This post follows a small binder as it is redesigned against a TfoX/Sxy family protein from an Actinomycetes bacterium. The family is best known for its link to DNA uptake in bacteria.

Target, possibly one domain of the full protein: MTDEPEAYRRLVEALLASDPAVSEAQMMGMPSLKLGSKMFGGLTGGHLVLRIGRGRAGELIESGRAKPFDPSGRDRPMKDWAMFPEPDDDWLALAEEAKGQTL
Starting binder, 75 residues: QEIEFFESEAELVKAVLREIERLPDRNVRYYLVPRRTPKGIKDLYIERIGPGVYVVAVYDYDTGEMTLYSVTLPQ

Structure prediction before any mutation:
């Protein structure tokens, strides 16, 4: 009951239903979302991660809505990515924004 | 101790995976050792999912893109 938030499953179902170019993958135990071979989102430790663009990611992180995404753990956060720790009604809208950046 | 030059992302990925295949350990996950290419710095995130079978995420520091590869090495 604690593996994936329902908000993530609803987000994935909505994207798959609306866009046949979207697919799911697994990377290092992380459920992921792709357009072709390019990841634009996923889930790590119950947190949504999105490639949402450098400017937008910076705004969200600075305001406290998101955290940096640094999967290496070496203080080298991924520039265009942001991590969203709490399930939110906005997750689908944020994921749609990230998908648009990857196009 | 020399850092090899890689002409392409595909060659970098192959070279790293062949080195991992030679290691005696049974690690499932390998995190990036930064590499330089003519196009910039790449981070590699590698998961071994079976003998000679890998999923690799390559992160490009210039563009922010992350590209997934599924690779099966010849046995």
């Amino acid at each position: 009951m604690t593996d994936e938030p329902e908000a993530y499953r609803r987000l994935v179902e909505a994207l798959l239903a609306s866009d046949p170019a979207v697919s799911e993958a697994q990377m290092m135990g992380m459920p992921s979302l792709k357009l072709g071979s390019k990841m634009f989102g996923g889930l790590t430790g119950g947190h949504l991660v999105l490639r949402i663009g450098r400017g937008r990611a910076g705004e969200l992180i600075e305001s406290g809505r998101a955290k940096p995404f640094d999967p290496s753990g070496r203080d080298r956060p991924m520039k265009d990515w942001a991590m969203f720790p709490e399930p939110d009604d906005d997750w689908l809208a944020l994921a749609e924004e990230a998908k648009g950046q990857t196009l | 101790q020399e850092i090899e030059f890689f002409e392409s992302e595909a060659e970098l990925v192959k070279a790293v995976l062949r080195e991992i295949e030679r290691l005696p350990d049974r690690n499932v996950r390998y995190y990036l050792v930064p590499r330089r290419t003519p196009k910039g710095i790449k981070d590699l995130y590698i998961e071994r999912i079976g003998p000679g079978v890998y999923v690799v995420a390559v992160y490009d520091y210039d563009t922010g893109e992350m590209t997934l590869y599924s690779v099966t090495l010849p046995q």

The site on the target is rich in methionine: M27, M28, M39 and M78, with W81 close by. Mixed in are positive charges, among them K34, K38, R51, R54, R74 and R76. The binder meets this surface mostly with its strands. In the starting model, the binder's V55, A57 and L68 touch the target's M27, its M66 packs against M39 and M78, and its Y59 covers M78. Around them, the binder's D43 pairs with the target's R76, E65 pairs with K38, and E47 hydrogen-bonds to the backbone of M28.

The structures are computed, and so are the outcomes: each effect comes from comparing how a structure prediction model scores the interfaces, not from an experiment. Each design below changes the parent sequence, meaning the best one at that point.

Q: Is the binder predicted to get stickier to the target with Y59K and M66Y?

A: No, much less sticky. In the parent sequence, Y59 lies on the target's M78 and hydrogen-bonds to the backbone of K79, while M66 packs on M39 and M78 and pairs with M39 backbone to backbone. With both substitutions, the model finds no placement it trusts, so there are no new contacts to compare. A likely factor is lysine's charge, a poor match for M78, but the two changes can't be separated. The parent sequence stays.

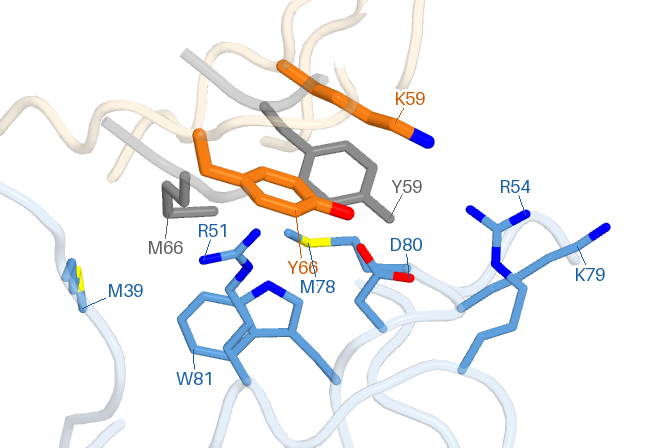
Binder substitutions Y59K and M66Y, with old side chains in gray, new ones in orange and target residues in blue, including M39, M78, K79 and W81. Here and below, any dashes link polar atoms that lie close in one sampled model; the description keeps to bonds found in a majority of the models.

Q: Do P34V, I41E and Y61P impair the predicted binding?

A: No, they are predicted to improve it. Position 41 had no steady contact as isoleucine; as glutamate it forms a salt bridge with the target's R76, a natural pairing of opposite charges. Y61 gives up its hydrogen bond and packing on R76, and P61 only grazes that residue. V34 has no steady contact. Elsewhere, the binder's Y30 now packs on M28 and L32 on S72, while R29 and Y31 let go of M28. The new salt bridge may explain the gain, though the three came together. All three carry forward.

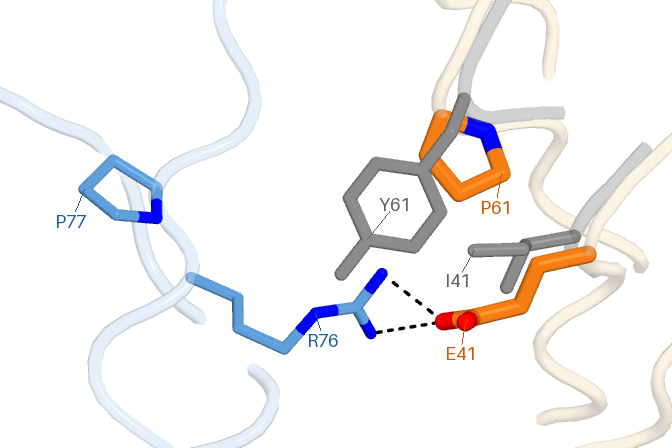
Binder substitutions I41E and Y61P beside the target's R76 and P77.

Q: Is the L32I, V34I, Y59R variant expected to bind the target worse?

A: Yes, much worse. The parent's L32 packs on the target's S72, V34 touches nothing steadily, and Y59 packs on M78. The variant yields no dependable pose. Arginine at 59 puts a charge where an aromatic ring had covered a methionine, which is a plausible cause; the two isoleucines are milder changes, but nothing here clears them. None is kept.

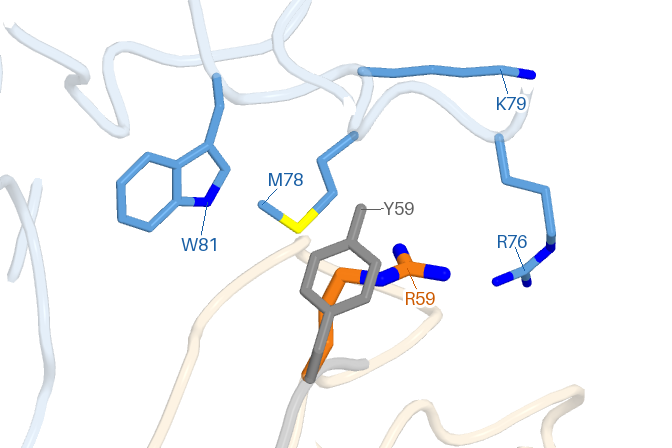
Binder substitution Y59R near the target's R76, M78, K79 and W81.

Q: Do Y45F and M66D make this binder stickier, according to the model?

A: No, far less sticky. Y45 sits against the target's M28, P71, S72 and M78, and M66 against M39 and M78. With the pair in place, the predicted complex can't be relied on. The more suspect change is M66D, since it sets a negative charge among methionines, whereas Y45F keeps the ring and loses only a hydroxyl. That is an inference, as the two were not tried apart. The parent sequence is unchanged.

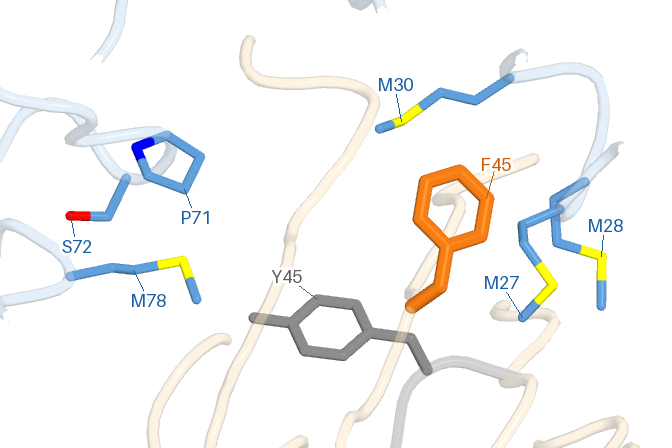
Binder substitution Y45F near the target's M27, M28, M30, P71, S72 and M78.

Q: Is binding predicted to be impaired by V34S and L68K?

A: Yes, badly. L68 is well buried in contacts, touching the target's M27, K34 and M39 and pairing with the backbone of S37, whereas V34 has no steady partner. The variant leaves no trustworthy pose. Lysine at 68 would bring a positive charge toward M27 and the already positive K34, a poor fit on both counts, though V34S may contribute. Neither is carried forward.

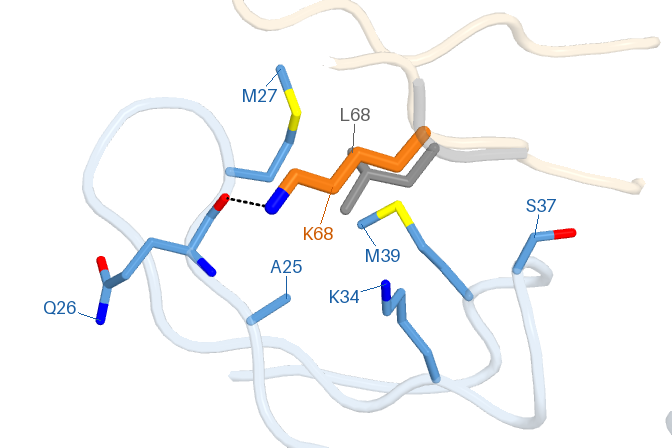
Binder substitution L68K among the target's A25, Q26, M27, K34, S37 and M39.

Q: Is the Y30K, V55S, T67Y variant going to bind worse, by prediction?

A: Yes, worse, though the pose survives. K30 still packs on the target's M28, as Y30 did. S55 loses V55's packing on M27 and merely brushes Q26. Y67 packs on S37 and K38 but gives up T67's hydrogen bond to K38. The binder's Y45 and M66 both gain contact with M27, and that isn't enough to compensate. The lost packing at 55 and the lost hydrogen bond at 67 are both candidates. The parent sequence stays.

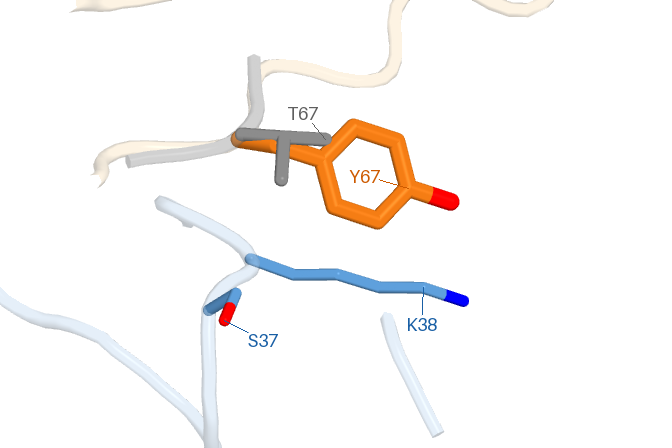
Binder substitution T67Y beside the target's S37 and K38.

Q: Do L32A, T63R and G64K make a stickier binder in the model?

A: No, a much less sticky one. L32 packs on the target's S72, while T63 and G64 use their backbones: both hydrogen-bond to R51, and G64 also to W81. The model has no confidence in where this variant sits. Both R63 and K64 add positive charge near R51, which should be unfavorable, but L32A changes the surface too and the blame can't be divided. All three are dropped.

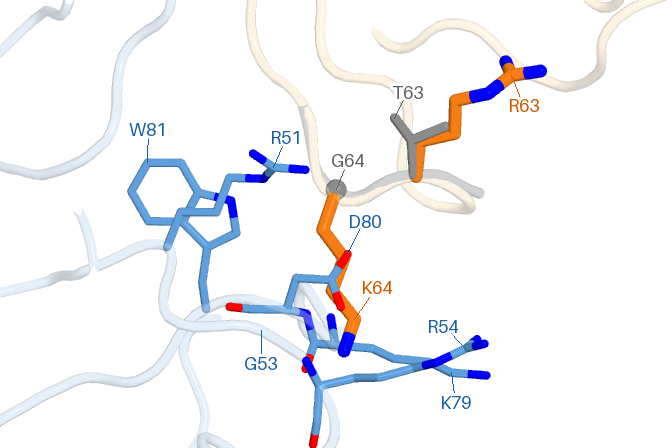
Binder substitutions T63R and G64K, laid onto the parent's pose, near the target's R51, G53, R54, K79, D80 and W81.

Q: Do Y30R and M66L impair the binder's predicted hold on the target?

A: No, they are predicted to strengthen it. R30 keeps Y30's packing on the target's M28 and adds a hydrogen bond to that residue's backbone. L66 keeps the backbone pairing with M39 and its packing there, and trades contact with M78 for contact with W81. The binder's E65 also packs on K38. Leucine stays nonpolar, which suits this greasy spot, and the extra hydrogen bond at 30 may help as well. Both carry forward.

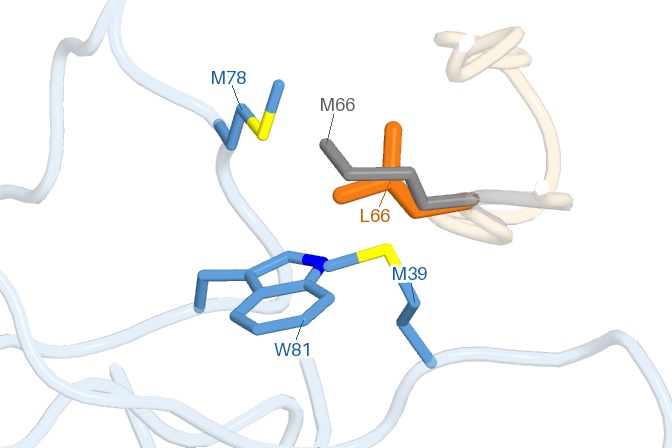
Binder substitution M66L among the target's M39, M78 and W81.

Q: Is the E41A, Y59K variant predicted to bind the target worse?

A: Yes, much worse. E41 holds a salt bridge with the target's R76, and Y59 packs on M78. Once both are replaced, no believable pose remains. Alanine can't form the salt bridge, and lysine again swaps an aromatic ring for a charge next to a methionine. Either loss could matter, and this design doesn't say which weighs more. The parent sequence keeps E41 and Y59.

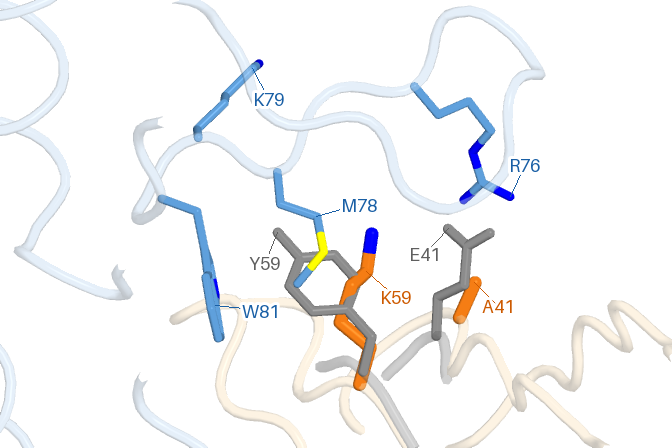
Binder substitutions E41A and Y59K near the target's R76, M78, K79 and W81.

Q: Are L32H and Y45F predicted to make the binder stickier?

A: Yes, stickier. H32 still packs on the target's S72, as L32 did, and adds a hydrogen bond to R74, something leucine's side chain can't offer. F45 keeps every contact Y45 had, with M28, P71, S72 and M78, so the tyrosine's hydroxyl seems dispensable here. The binder's V34 now also packs on R76. The hydrogen bond from H32 is the clearest new feature, though it arrives alongside Y45F. Both join the parent sequence.

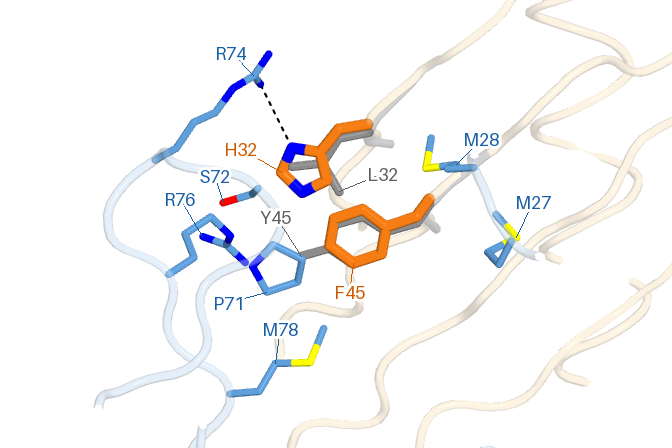
Binder substitutions L32H and Y45F near the target's M28, P71, S72, R74, R76 and M78.

Q: Do E41L and P61Q impair predicted binding?

A: Yes, it is impaired. L41 only skims the target's R76, so the salt bridge from E41 is gone. Q61 keeps the backbone hydrogen bond to R54 that P61 made. Further off, F45 loses M78 and T67 loses both its hydrogen bond to K38 and its packing there. Losing the charge pair at 41 is the simplest explanation, but P61Q isn't ruled out. The parent sequence is kept.

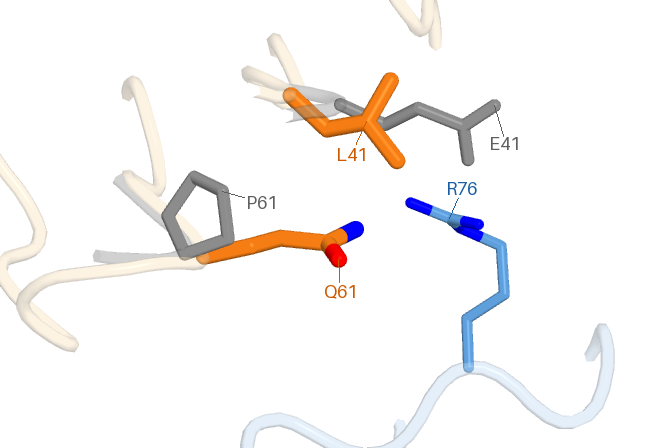
Binder substitutions E41L and P61Q beside the target's R76.

Q: Is the E47F, L66Y variant expected to bind worse?

A: Yes, much worse. E47 hydrogen-bonds to the backbone of the target's M28 and packs on it; L66 packs on M39, M78 and W81. The model can't place the variant with any certainty. Phenylalanine can't make E47's hydrogen bond, and tyrosine is larger than leucine and may not fit the space at 66. Which one does the harm remains open. Neither is kept.

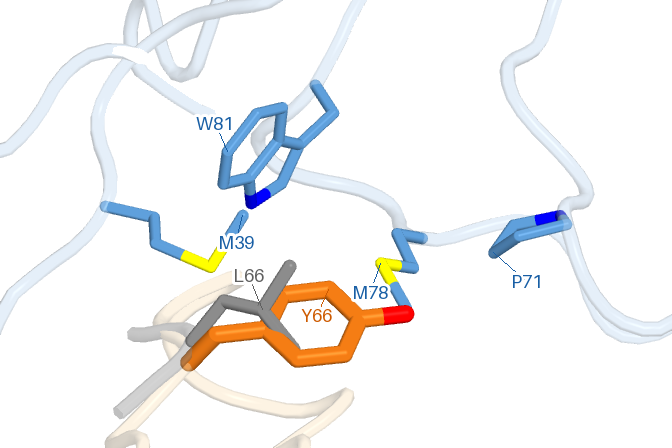
Binder substitution L66Y, laid onto the parent's pose, among the target's M39, P71, M78 and W81.

Q: Do Y59L, L66F and L68G give a stickier binder, as modelled?

A: No, a far less sticky one. Three busy positions change together: Y59 on the target's M78 and K79, L66 on M39, M78 and W81, and L68 on M27, K34 and M39. No reliable pose comes out. Glycine has no side chain to pack, so L68G alone would strip away L68's packing, and L59 can't make tyrosine's hydrogen bond. Their shares can't be told apart. The parent sequence stands.

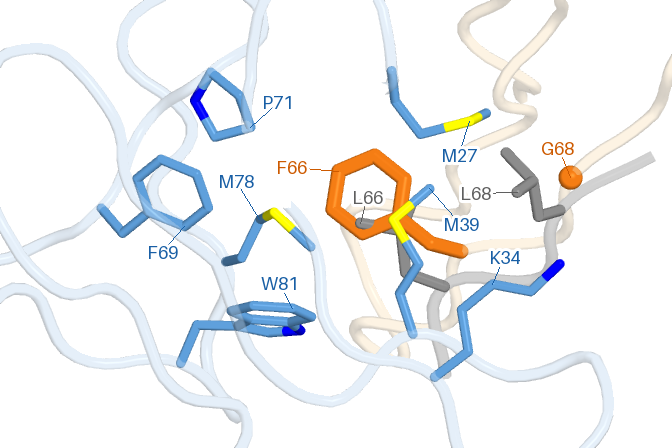
Binder substitutions L66F and L68G near the target's M27, K34, M39, M78 and W81.

Q: Is predicted binding impaired by E41R and L68Q?

A: Yes, it is impaired. R41 packs on the target's R76 but sets like charge against like, where E41 had made a salt bridge. Q68 keeps the backbone pairing with S37 and touches K34 and M39, yet loses M27. The binder's H32, V34 and F45 also lose contacts, with S72, R76 and M78 in turn. The charge clash at 41 is a reasonable suspect, with the polar Q68 a second. Both are dropped.

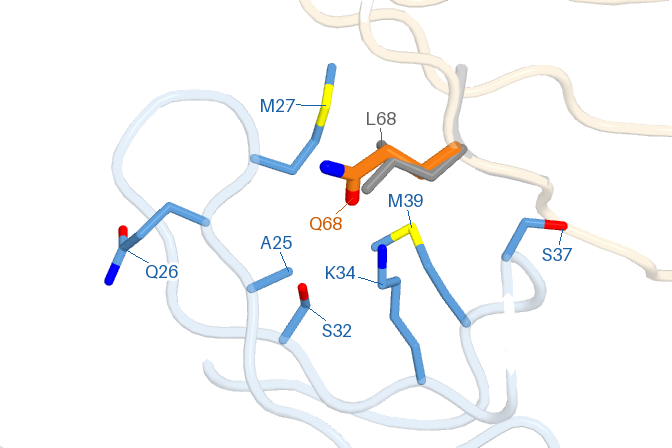
Binder substitution L68Q among the target's A25, M27, K34, S37 and M39.

Q: Is the F5Y, K42F, V55N variant predicted to bind the target worse?

A: No, better. The contacts don't explain why. Positions 5 and 42 have no steady contact with the target before or after, N55 packs on M27 just as V55 did, and F45 even loses its touch on M28. The benefit may come from something a contact list doesn't capture, and it can't be assigned to any one of the three. All three carry forward.

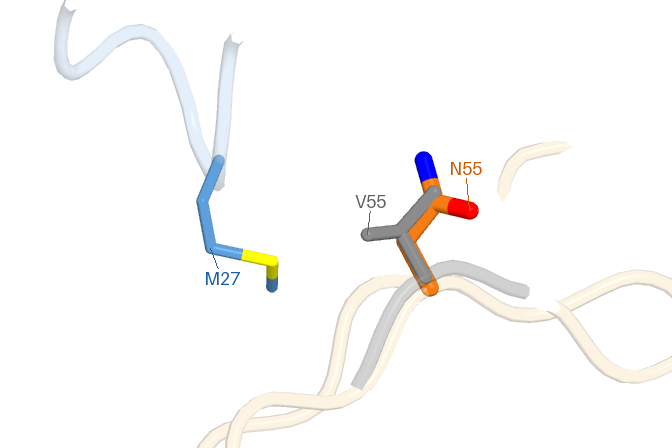
Binder substitution V55N beside the target's M27.

Q: Do D43E, T67I and L68F make the binder stickier, by prediction?

A: No, less sticky. E43 keeps the salt bridge with the target's R76. I67 packs on S37 and K38 but loses T67's hydrogen bond to K38, as a nonpolar side chain must. F68 touches more than L68 did, reaching A25, M27, K34 and M39, and F45 regains M28, while Y59 loses its hydrogen bond to K79's backbone. More contact does not mean a better prediction here; the lost hydrogen bonds may be part of the reason. None is kept.

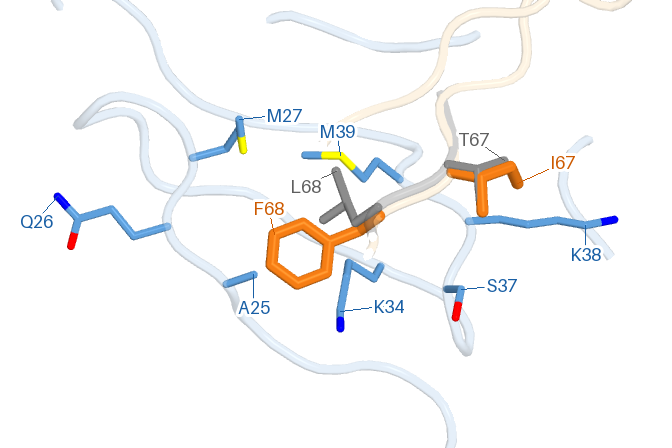
Binder substitutions T67I and L68F among the target's A25, M27, K34, S37, K38 and M39.

The parent sequence at this point, the one that gained F5Y, K42F and V55N, is therefore the best of all, and it is predicted to bind far better than the starting binder.

Final binder: QEIEYFESEAELVKAVLREIERLPDRNVRRYHVVRRTPKGEFDLFIERIGPGVYNVAVYDPDTGELTLYSVTLPQ

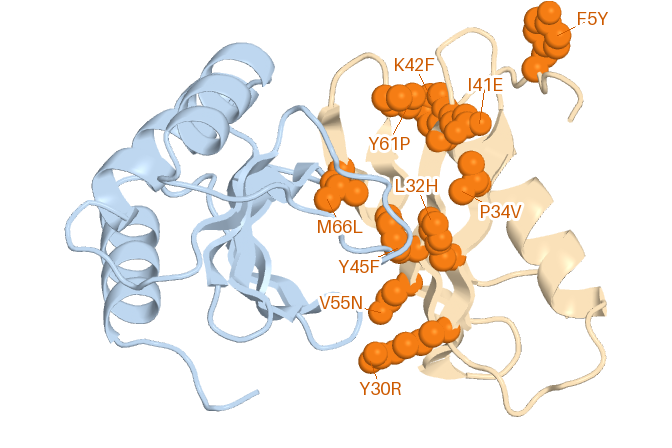
The whole final complex, with the target in pale blue, the binder in pale orange, and the side chains that differ from the start as orange spheres.

So what does this target want from a binder? The predictions favor a nonpolar center with well-placed polar groups around it.

At position 66, facing the target's M39, M78 and W81, they favor leucine or methionine; every design with tyrosine, phenylalanine or aspartate there does much worse, always in company with other changes. At 68, leucine is the safest choice: lysine, glycine, glutamine and phenylalanine all appear in weaker designs. Position 59 looks best as tyrosine, since lysine, arginine and leucine each coincide with a collapse of the pose. Position 45 wants an aromatic ring, and phenylalanine serves.

Around the target's R76, negative charge pays. Glutamate at 41 beats alanine, leucine and arginine in the designs tried, and D43 makes a salt bridge to the same arginine. At 30, arginine can reach the backbone of M28, and at 32, histidine can reach R74. Threonine at 67 keeps a hydrogen bond to K38 that tyrosine and isoleucine lose. Keeping E47, T63 and G64 is the cautious choice, though each was changed only once and never alone. At 55, asparagine is in a better design and serine in a worse one, for reasons the contacts leave unclear.

What to avoid, on these predictions, is positive charge facing the methionines or the target's own arginines and lysines, and trading a specific hydrogen bond or salt bridge for mere bulk.